The target was RutR, an HTH-type transcriptional regulator from Pseudomonadota. The site of interest was a mostly helical surface mixing hydrophobic and charged side chains, and the binder was a 114-residue nanobody. All structures and binding effects described here were computed, not measured in a laboratory.

Target sequence: MFSRSKDAPVKKEPAAPAKARRTPSAATLKRRHRLVESKRTVILDAALQLFSRFGVHGTSLDQVASLADVSKTNLLYYFSTKDELYLSVLRQLLEVWLRPLRGFSAEQDPLQAIGDYIRIKLELSRDHPAESRLFCLEIVQGAPLLLKELQEPLRDLVESKVQVIQAWIDSGQLAAIEPHHLIFSLWATTQHYADFASQVAAVTGKGLSDPVFFQEVLENVRGLILNGLRPRPAA

Starting nanobody: QVQLVESGGGLVQAGGSLRLSCAASGSDLRFYSTGWYRQAPGKQRELVAAIYIFGGTDYADSVKGRFTLSRDNAKNTVYLQMNSLKPEDTAVYYCNVGKVDDYWGQGTQVTVSS

The two are predicted to dock like this:
Amino acid sequence: MFSRSKDAPVKKEPAAPAKARRTPSAATLKRRHRLVESKRTVILDAALQLFSRFGVHGTSLDQVASLADVSKTNLLYYFSTKDELYLSVLRQLLEVWLRPLRGFSAEQDPLQAIGDYIRIKLELSRDHPAESRLFCLEIVQGAPLLLKELQEPLRDLVESKVQVIQAWIDSGQLAAIEPHHLIFSLWATTQHYADFASQVAAVTGKGLSDPVFFQEVLENVRGLILNGLRPRPAA
Amino acid sequence: QVQLVESGGGLVQAGGSLRLSCAASGSDLRFYSTGWYRQAPGKQRELVAAIYIFGGTDYADSVKGRFTLSRDNAKNTVYLQMNSLKPEDTAVYYCNVGKVDDYWGQGTQVTVSS
Repeated sequence: MFSRSKDAPVKKEPAAPAKARRTPSAATLKRRHRLVESKRTVILDAALQLFSRFGVHGTSLDQVASLADVSKTNLLYYFSTKDELYLSVLRQLLEVWLRPLRGFSAEQDPLQAIGDYIRIKLELSRDHPAESRLFCLEIVQGAPLLLKELQEPLRDLVESKVQVIQAWIDSGQLAAIEPHHLIFSLWATTQHYADFASQVAAVTGKGLSDPVFFQEVLENVRGLILNGLRPRPAA
Repeated sequence: QVQLVESGGGLVQAGGSLRLSCAASGSDLRFYSTGWYRQAPGKQRELVAAIYIFGGTDYADSVKGRFTLSRDNAKNTVYLQMNSLKPEDTAVYYCNVGKVDDYWGQGTQVTVSS
């Protein structure tokens, strides 16, 4: 099918002739797996859109199935309940929000890495405020569905990046700080502008969608955090 | 500021194939929904294909089975593989990165001769 074949679907599909019905080829089984994973991902994206706009209680599985262009029966093959679907959305959202933190490595210049991290987190707060609030609502309620994801995959990632931050401190590239509190401060200061955007708007009349305000926030949050992290001469 | 550069358009005979590319700078496409739209002369711009944040794809009925959208995260690029092209696919194709801000590329012409 593709004259310059690549990732997906066309030509390479062996036909499913009557004789091959008994034992599908390896290529046929691989295509079936890709189709199943593709449908699951489409359902998750539809659910994210609806949950972020209307909340979990304001969204039905019928609405998700309709937006995903699948039958409700097909949706239920992947997700038995709305809570399972919601948890799966939250897991995937956590993965997206953690990608910038995964980028920390000991070989980077730490002030530049942290400064870039602040910018990326503020861009996420500007561009995905409803998704951030969906995640925040789960957390402030005590993470009734997401707690295991926080206690294991999140903890494991944070511990690995605590080691990176500690290496920066040990090499004299950062001022001493307890690394968990640095990470929590980075999250708190950047996510505030999404999770509490109504408070920011009530107090200032502005939000991150205003480019002048965005730049002001970026400069001030970077300044506050990075000035506290600059290594100091020995006393 | 996001910058989008489309490429890969051109003239092709019916039944042929093209691959469109949309390279982004100033933003990481992994955090955004990305879409391809097209506009034929005298017609409204219509959605052709979209790839969403989690990687789910959606296609206009007129292109299902013929067009495939993919994302290369390392190159920060979205591709539209267009197979079995028809004269009705003739249009300017635009890349869009949007949810909060609508960023559009300059467009790339696709012409399918009969």

Residues are numbered sequentially along each chain, without an antibody numbering scheme. Each step made changes to the baseline, the best design so far. The first baseline was the starting nanobody, which could not be placed reliably on the target.

In step 1, the I53L/D58T/Y103W variant showed better predicted binding and became the baseline. The nanobody now had a defined pose. Its CDR2 residue Leu53 lay against the target's Leu48 and Val96, a natural hydrophobic match, and made a backbone hydrogen bond to Asp45. Thr58 had no lasting contact, and Trp103 in CDR3 only grazed the target's Arg126 and Asp127. Leucine was the likeliest contributor, though it was not tested alone.

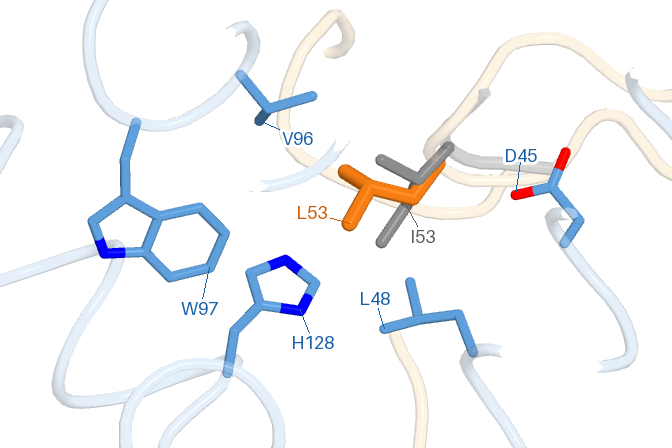
I53L near target Asp45, Leu48 and Val96, with the old side chain gray, the new one orange and target residues blue. Throughout, dashed lines are the polar contacts of just the one model drawn; the description keeps to bonds found in a majority of the models.

As a result of F31L/L53I/T57Y in step 2, predicted affinity fell sharply, and no reliable pose remained. The binder's Phe31, in CDR1, had covered the target's Val96, Arg99, Pro100 and Leu124, while Thr57 had only brushed Val42. Losing that broad ring may have mattered, as may restoring isoleucine at 53, which branches closer to the backbone than leucine.

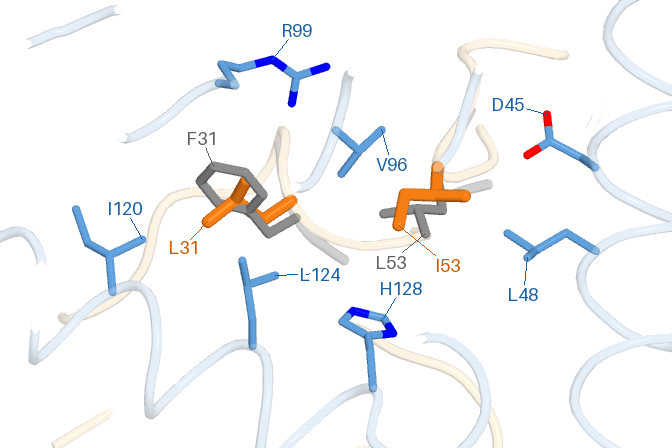
F31L and L53I near target Asp45, Leu48, Val96 and Leu124.

When introduced in step 3, F54W/T57I/Y59L severely impaired modelled binding, leaving the pose uncertain. The binder's Phe54 had nestled among the target's Leu44, Asp45, Leu48, Val89, Gln92, Leu93 and Val96, whereas Thr57 and Tyr59 had contributed little. Tryptophan may have been too bulky for that space.

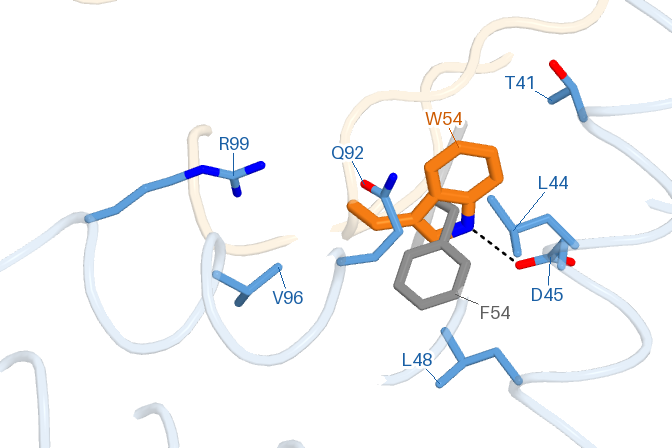
F54W among target Leu44, Asp45, Leu48, Gln92 and Val96.

My read on step 4, R30E/F31Y, was a large gain in predicted affinity, and this pair was carried into the baseline. The binder's Arg30 had pressed against the target's Arg99, placing positive beside positive. Glu30 touched it only lightly but removed that repulsion. Tyr31 kept phenylalanine's packing and its backbone hydrogen bond to the target's His128, and also reached Ile120. Either change, or both, could have produced the gain.

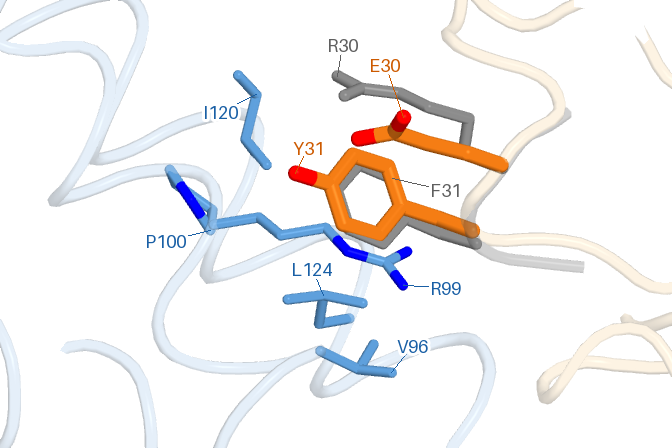
R30E and F31Y near target Val96, Arg99, Pro100, Ile120 and Leu124.

In step 5, the F54L/T58N/K99G variant showed much poorer predicted binding. The smaller Leu54 kept most of the ring's contacts but no longer reached the target's Leu93 and Val96. In CDR3, Gly99 gave up lysine's salt bridge to the target's Glu131 and most of its contact with Asp127. Asn58 merely grazed the target's Lys6. A new salt bridge from binder Glu30 to target Arg99 did not rescue the combination.

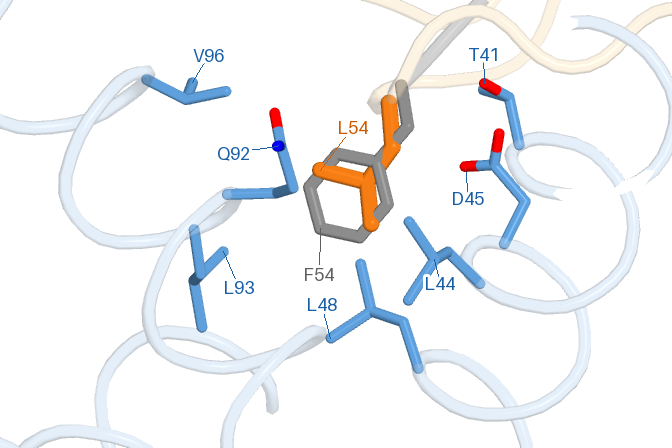
F54L beside target Leu44, Leu48, Leu93 and Val96.

With Y31F/Y32F/Y59W in step 6, computed affinity decreased and the pose shifted. The binder's Phe31 kept the same partners as tyrosine, and position 59 stayed clear of the target. Phe32 still lay on the target's Asp127 but, lacking a hydroxyl, lost the hydrogen bond to it. That bond was the most visible loss and a plausible cause.

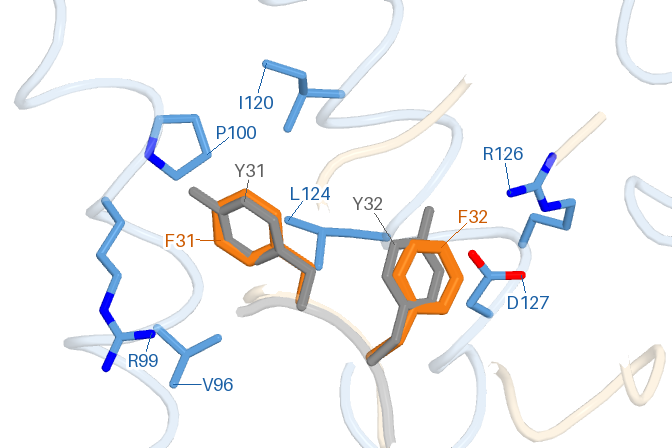
Y31F and Y32F near target Pro100, Leu124 and Asp127.

Introduced in step 7, F54L/T57I/K99G had essentially no effect on predicted binding, so the baseline stayed. The binder's Leu54 and Gly99 shed the same contacts as in step 5, Ile57 brushed the target's Val42 as threonine had, and binder Val100 picked up target Asp127 and Pro129. Those shared losses therefore could not alone explain the earlier drop.

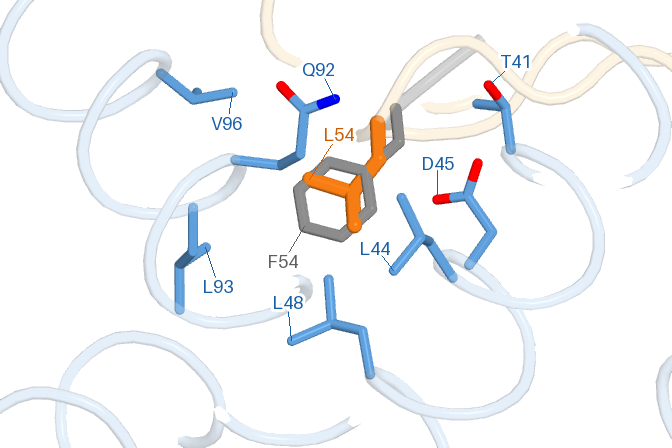
F54L with target Asp45, Leu48, Gln92 and Val96.

I read step 8, T58N/G98K, as probably no real difference in predicted affinity, and it was not kept. Neither binder position held a contact with the target before or after. Asn58 was tolerated here, so the contacts left the size of the loss in step 5 unexplained.

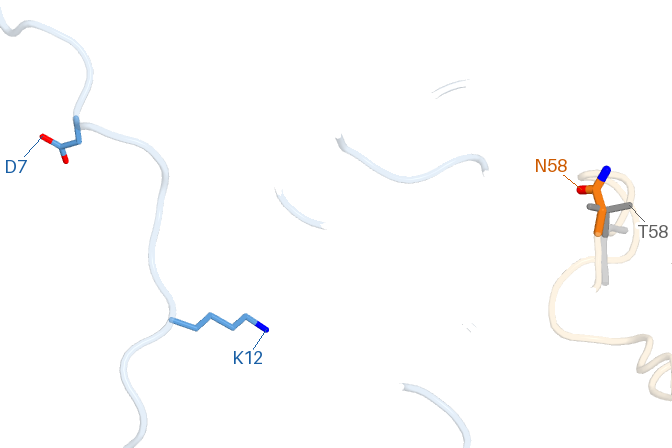
T58N with target Asp7 and Lys12.

In step 9, the L53F/V100I/D101G variant showed poorer modelled binding. In this baseline, Leu53 rested only on the target's His128. Phe53 added Leu48, Val96, Trp97 and a backbone hydrogen bond to Asp45. The binder's Ile100 gained target Pro129, while position 101 stayed out of contact. More contacts did not mean a better design, and they offered no clear reason for the decline.

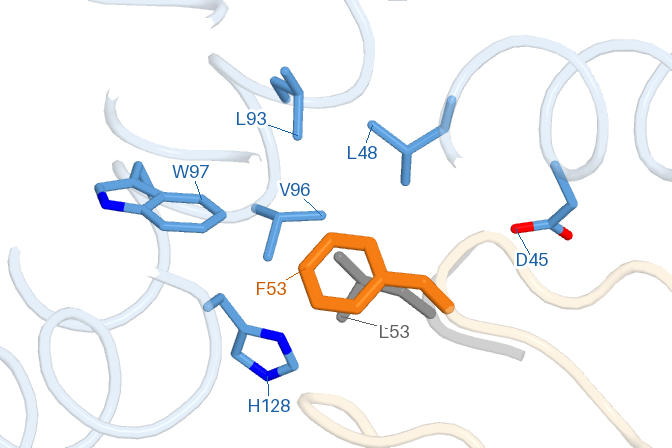
L53F near target Leu48, Val96, Trp97 and His128.

As a result of Y31D/L53I in step 10, predicted affinity dropped steeply and the binder lost its defined pose. Aspartate put a small, charged group where the binder's Tyr31 had covered a largely hydrophobic patch, probably a poor trade. Isoleucine also returned at 53, as in step 2, so the two effects could not be separated.

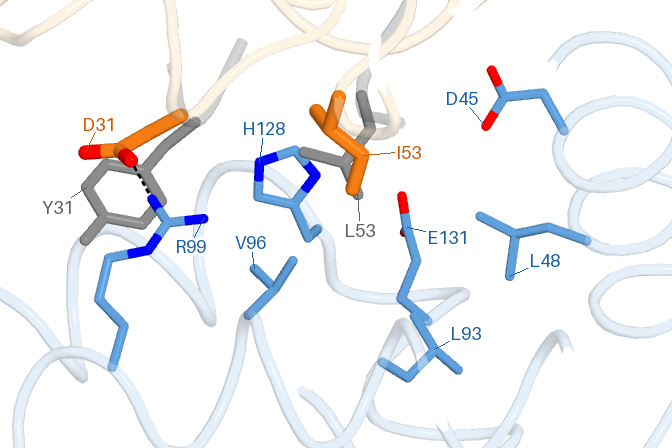
Y31D and L53I near target Leu48, Val96, Arg99 and His128.

When introduced in step 11, F54L/T57I/G98K improved predicted binding, and all three changes entered the baseline. Leu54 again held the target's Leu44, Asp45, Leu48 and Gln92 while releasing Leu93 and Val96. Ile57 still only skimmed Val42, and Lys98 made no lasting contact. The pose shifted, giving binder Glu30 a backbone hydrogen bond to target Arg99 and bringing binder Thr58 onto target Val42. Meanwhile, binder Lys99 lost its salt bridge to Glu131 and approached the like-charged Arg126. Each change had already appeared in a neutral variant, so the benefit may have come from how the combination seated the binder.

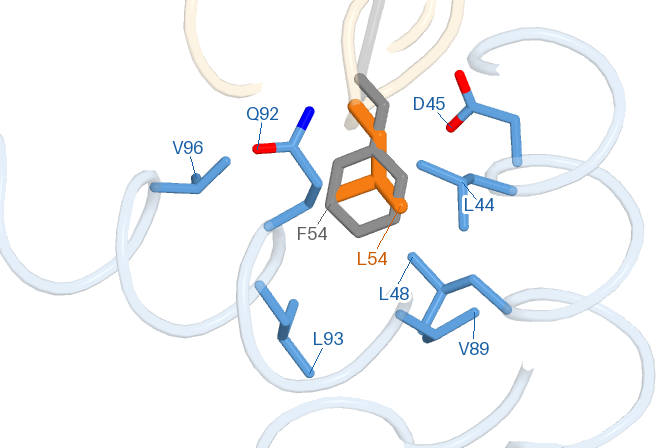
F54L among target Leu44, Asp45, Leu48 and Gln92.

My read on step 12, E30I/K99Y, was a probable loss in computed affinity. Locally it looked attractive: Ile30 kept the backbone bond to the target's Arg99 and added packing, while Tyr99 replaced an unfavorable charge pairing with a hydrogen bond to the target's Asp127. But the pose moved, separating binder Tyr31 from target Val96 and binder Leu53 from target Asp45 and Leu48. These losses, perhaps with the missing negative charge at 30, apparently outweighed the new contacts.

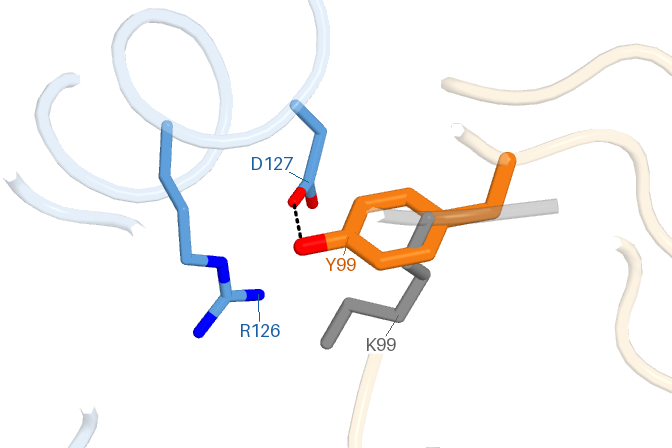
K99Y beside target Arg126 and Asp127.

In step 13, the Y31I/Y32R/L54E variant showed far poorer predicted binding, with no dependable pose. It removed both the binder's Tyr31 ring and the Tyr32 hydroxyl that had bonded to the target's Asp127. Glu54 also brought a negative charge to a position that had faced the target's Leu44, Leu48 and acidic Asp45. Any of these could have been costly.

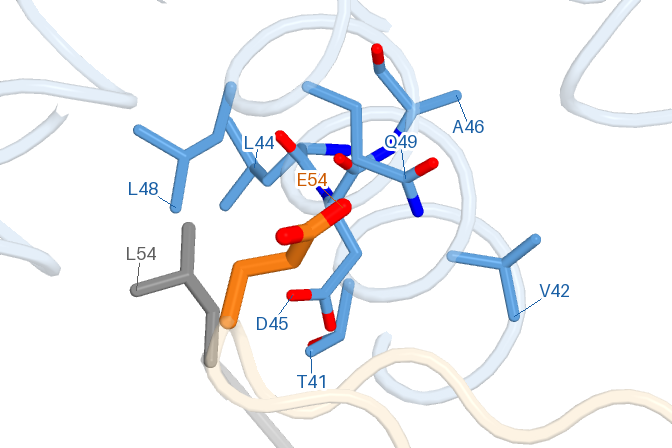
L54E, overlaid on the earlier design's pose, near target Leu44, Asp45 and Leu48.

With L53Y/L54V in step 14, modelled affinity decreased. The binder's Tyr53 gained the target's Leu93 and Val96 and a hydrogen bond to Trp97, and Val54 kept leucine's packing partners. However, the pose shifted, and binder residues 53 through 56 all lost their backbone hydrogen bonds to the target's Asp45. The added packing seemed a poor substitute for that network.

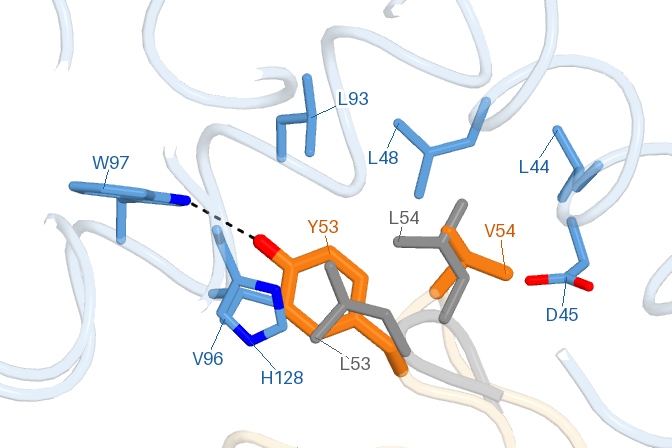
L53Y and L54V near target Asp45, Leu48, Val96 and Trp97.

Introduced in step 15, L54Y/G56K/I57W greatly impaired predicted binding, and the binder could no longer be placed with confidence. All three changes enlarged CDR2 side chains. Leu54 and Gly56 had both bonded to the target's Asp45 through their backbones, with Ile57 at the edge near Val42. Crowding, or losing glycine's conformational freedom, may have disrupted the loop.

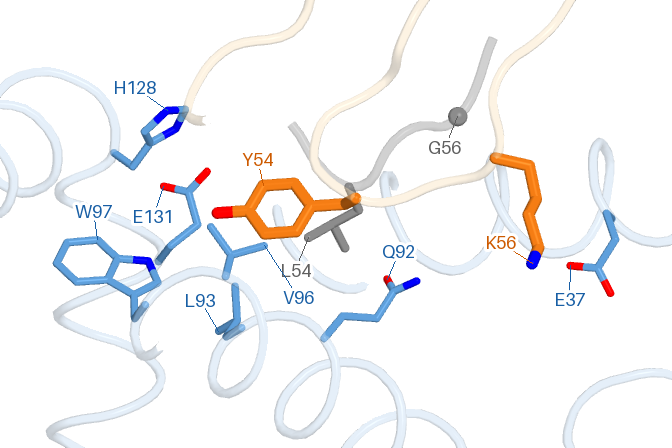
L54Y and G56K with target Gln92, Leu93, Val96 and Trp97.

I read step 16, D28V/Y31W/L54S, as a large loss in predicted affinity, again without a settled pose. The binder's Asp28 had made no lasting contact. Trp31 may have been too large for tyrosine's place on the target's Pro100, Ile120 and Leu124, and Ser54 too small and polar to cover Leu44 and Leu48.

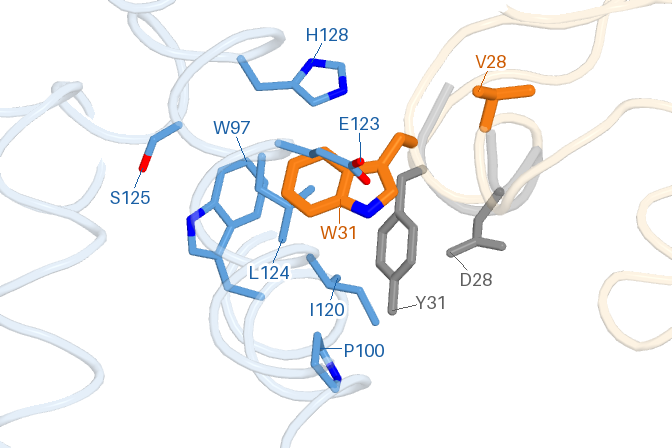
D28V and Y31W, overlaid on the earlier design's pose, with target Pro100, Ile120 and Leu124.

The best design overall came from step 11 and carried R30E/F31Y/I53L/F54L/T57I/D58T/G98K/Y103W. It was predicted to bind far better than the start, although its modelled interface was only moderately certain.

Final nanobody: QVQLVESGGGLVQAGGSLRLSCAASGSDLEYYSTGWYRQAPGKQRELVAAIYLLGGITYADSVKGRFTLSRDNAKNTVYLQMNSLKPEDTAVYYCNVKKVDDWWGQGTQVTVSS

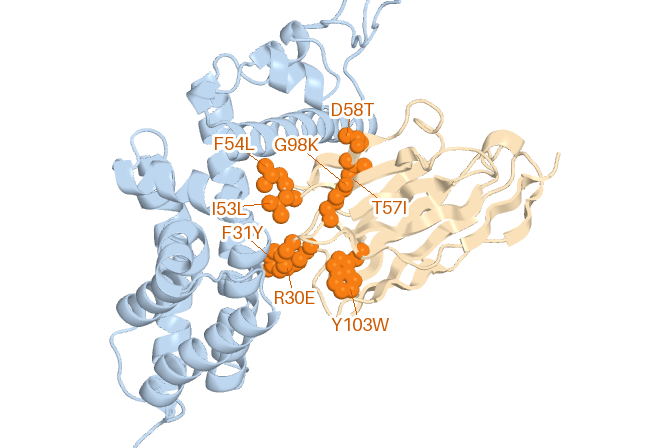
The final complex, with the target pale blue, the binder pale orange and side chains that differ from the start as orange spheres.

Taken together, the predictions favored two main anchors, though the changes always came in groups. In CDR1, tyrosine or possibly phenylalanine at 31 suited the target's Val96, Arg99, Pro100, Ile120 and Leu124. It was flanked by glutamate at 30 near Arg99 and by Tyr32, whose hydroxyl reached Asp127. In CDR2, leucine at 53 and leucine or phenylalanine at 54 covered the surface around the target's Leu48, while the backbone from 53 through Gly55 and Gly56 held Asp45.

The predictions disfavored variants with arginine at binder position 30, anything but a six-membered aromatic ring at 31, isoleucine or an aromatic at 53, and a small, charged or oversized residue at 54. Above all, they favored preserving both anchors over adding contacts at their expense.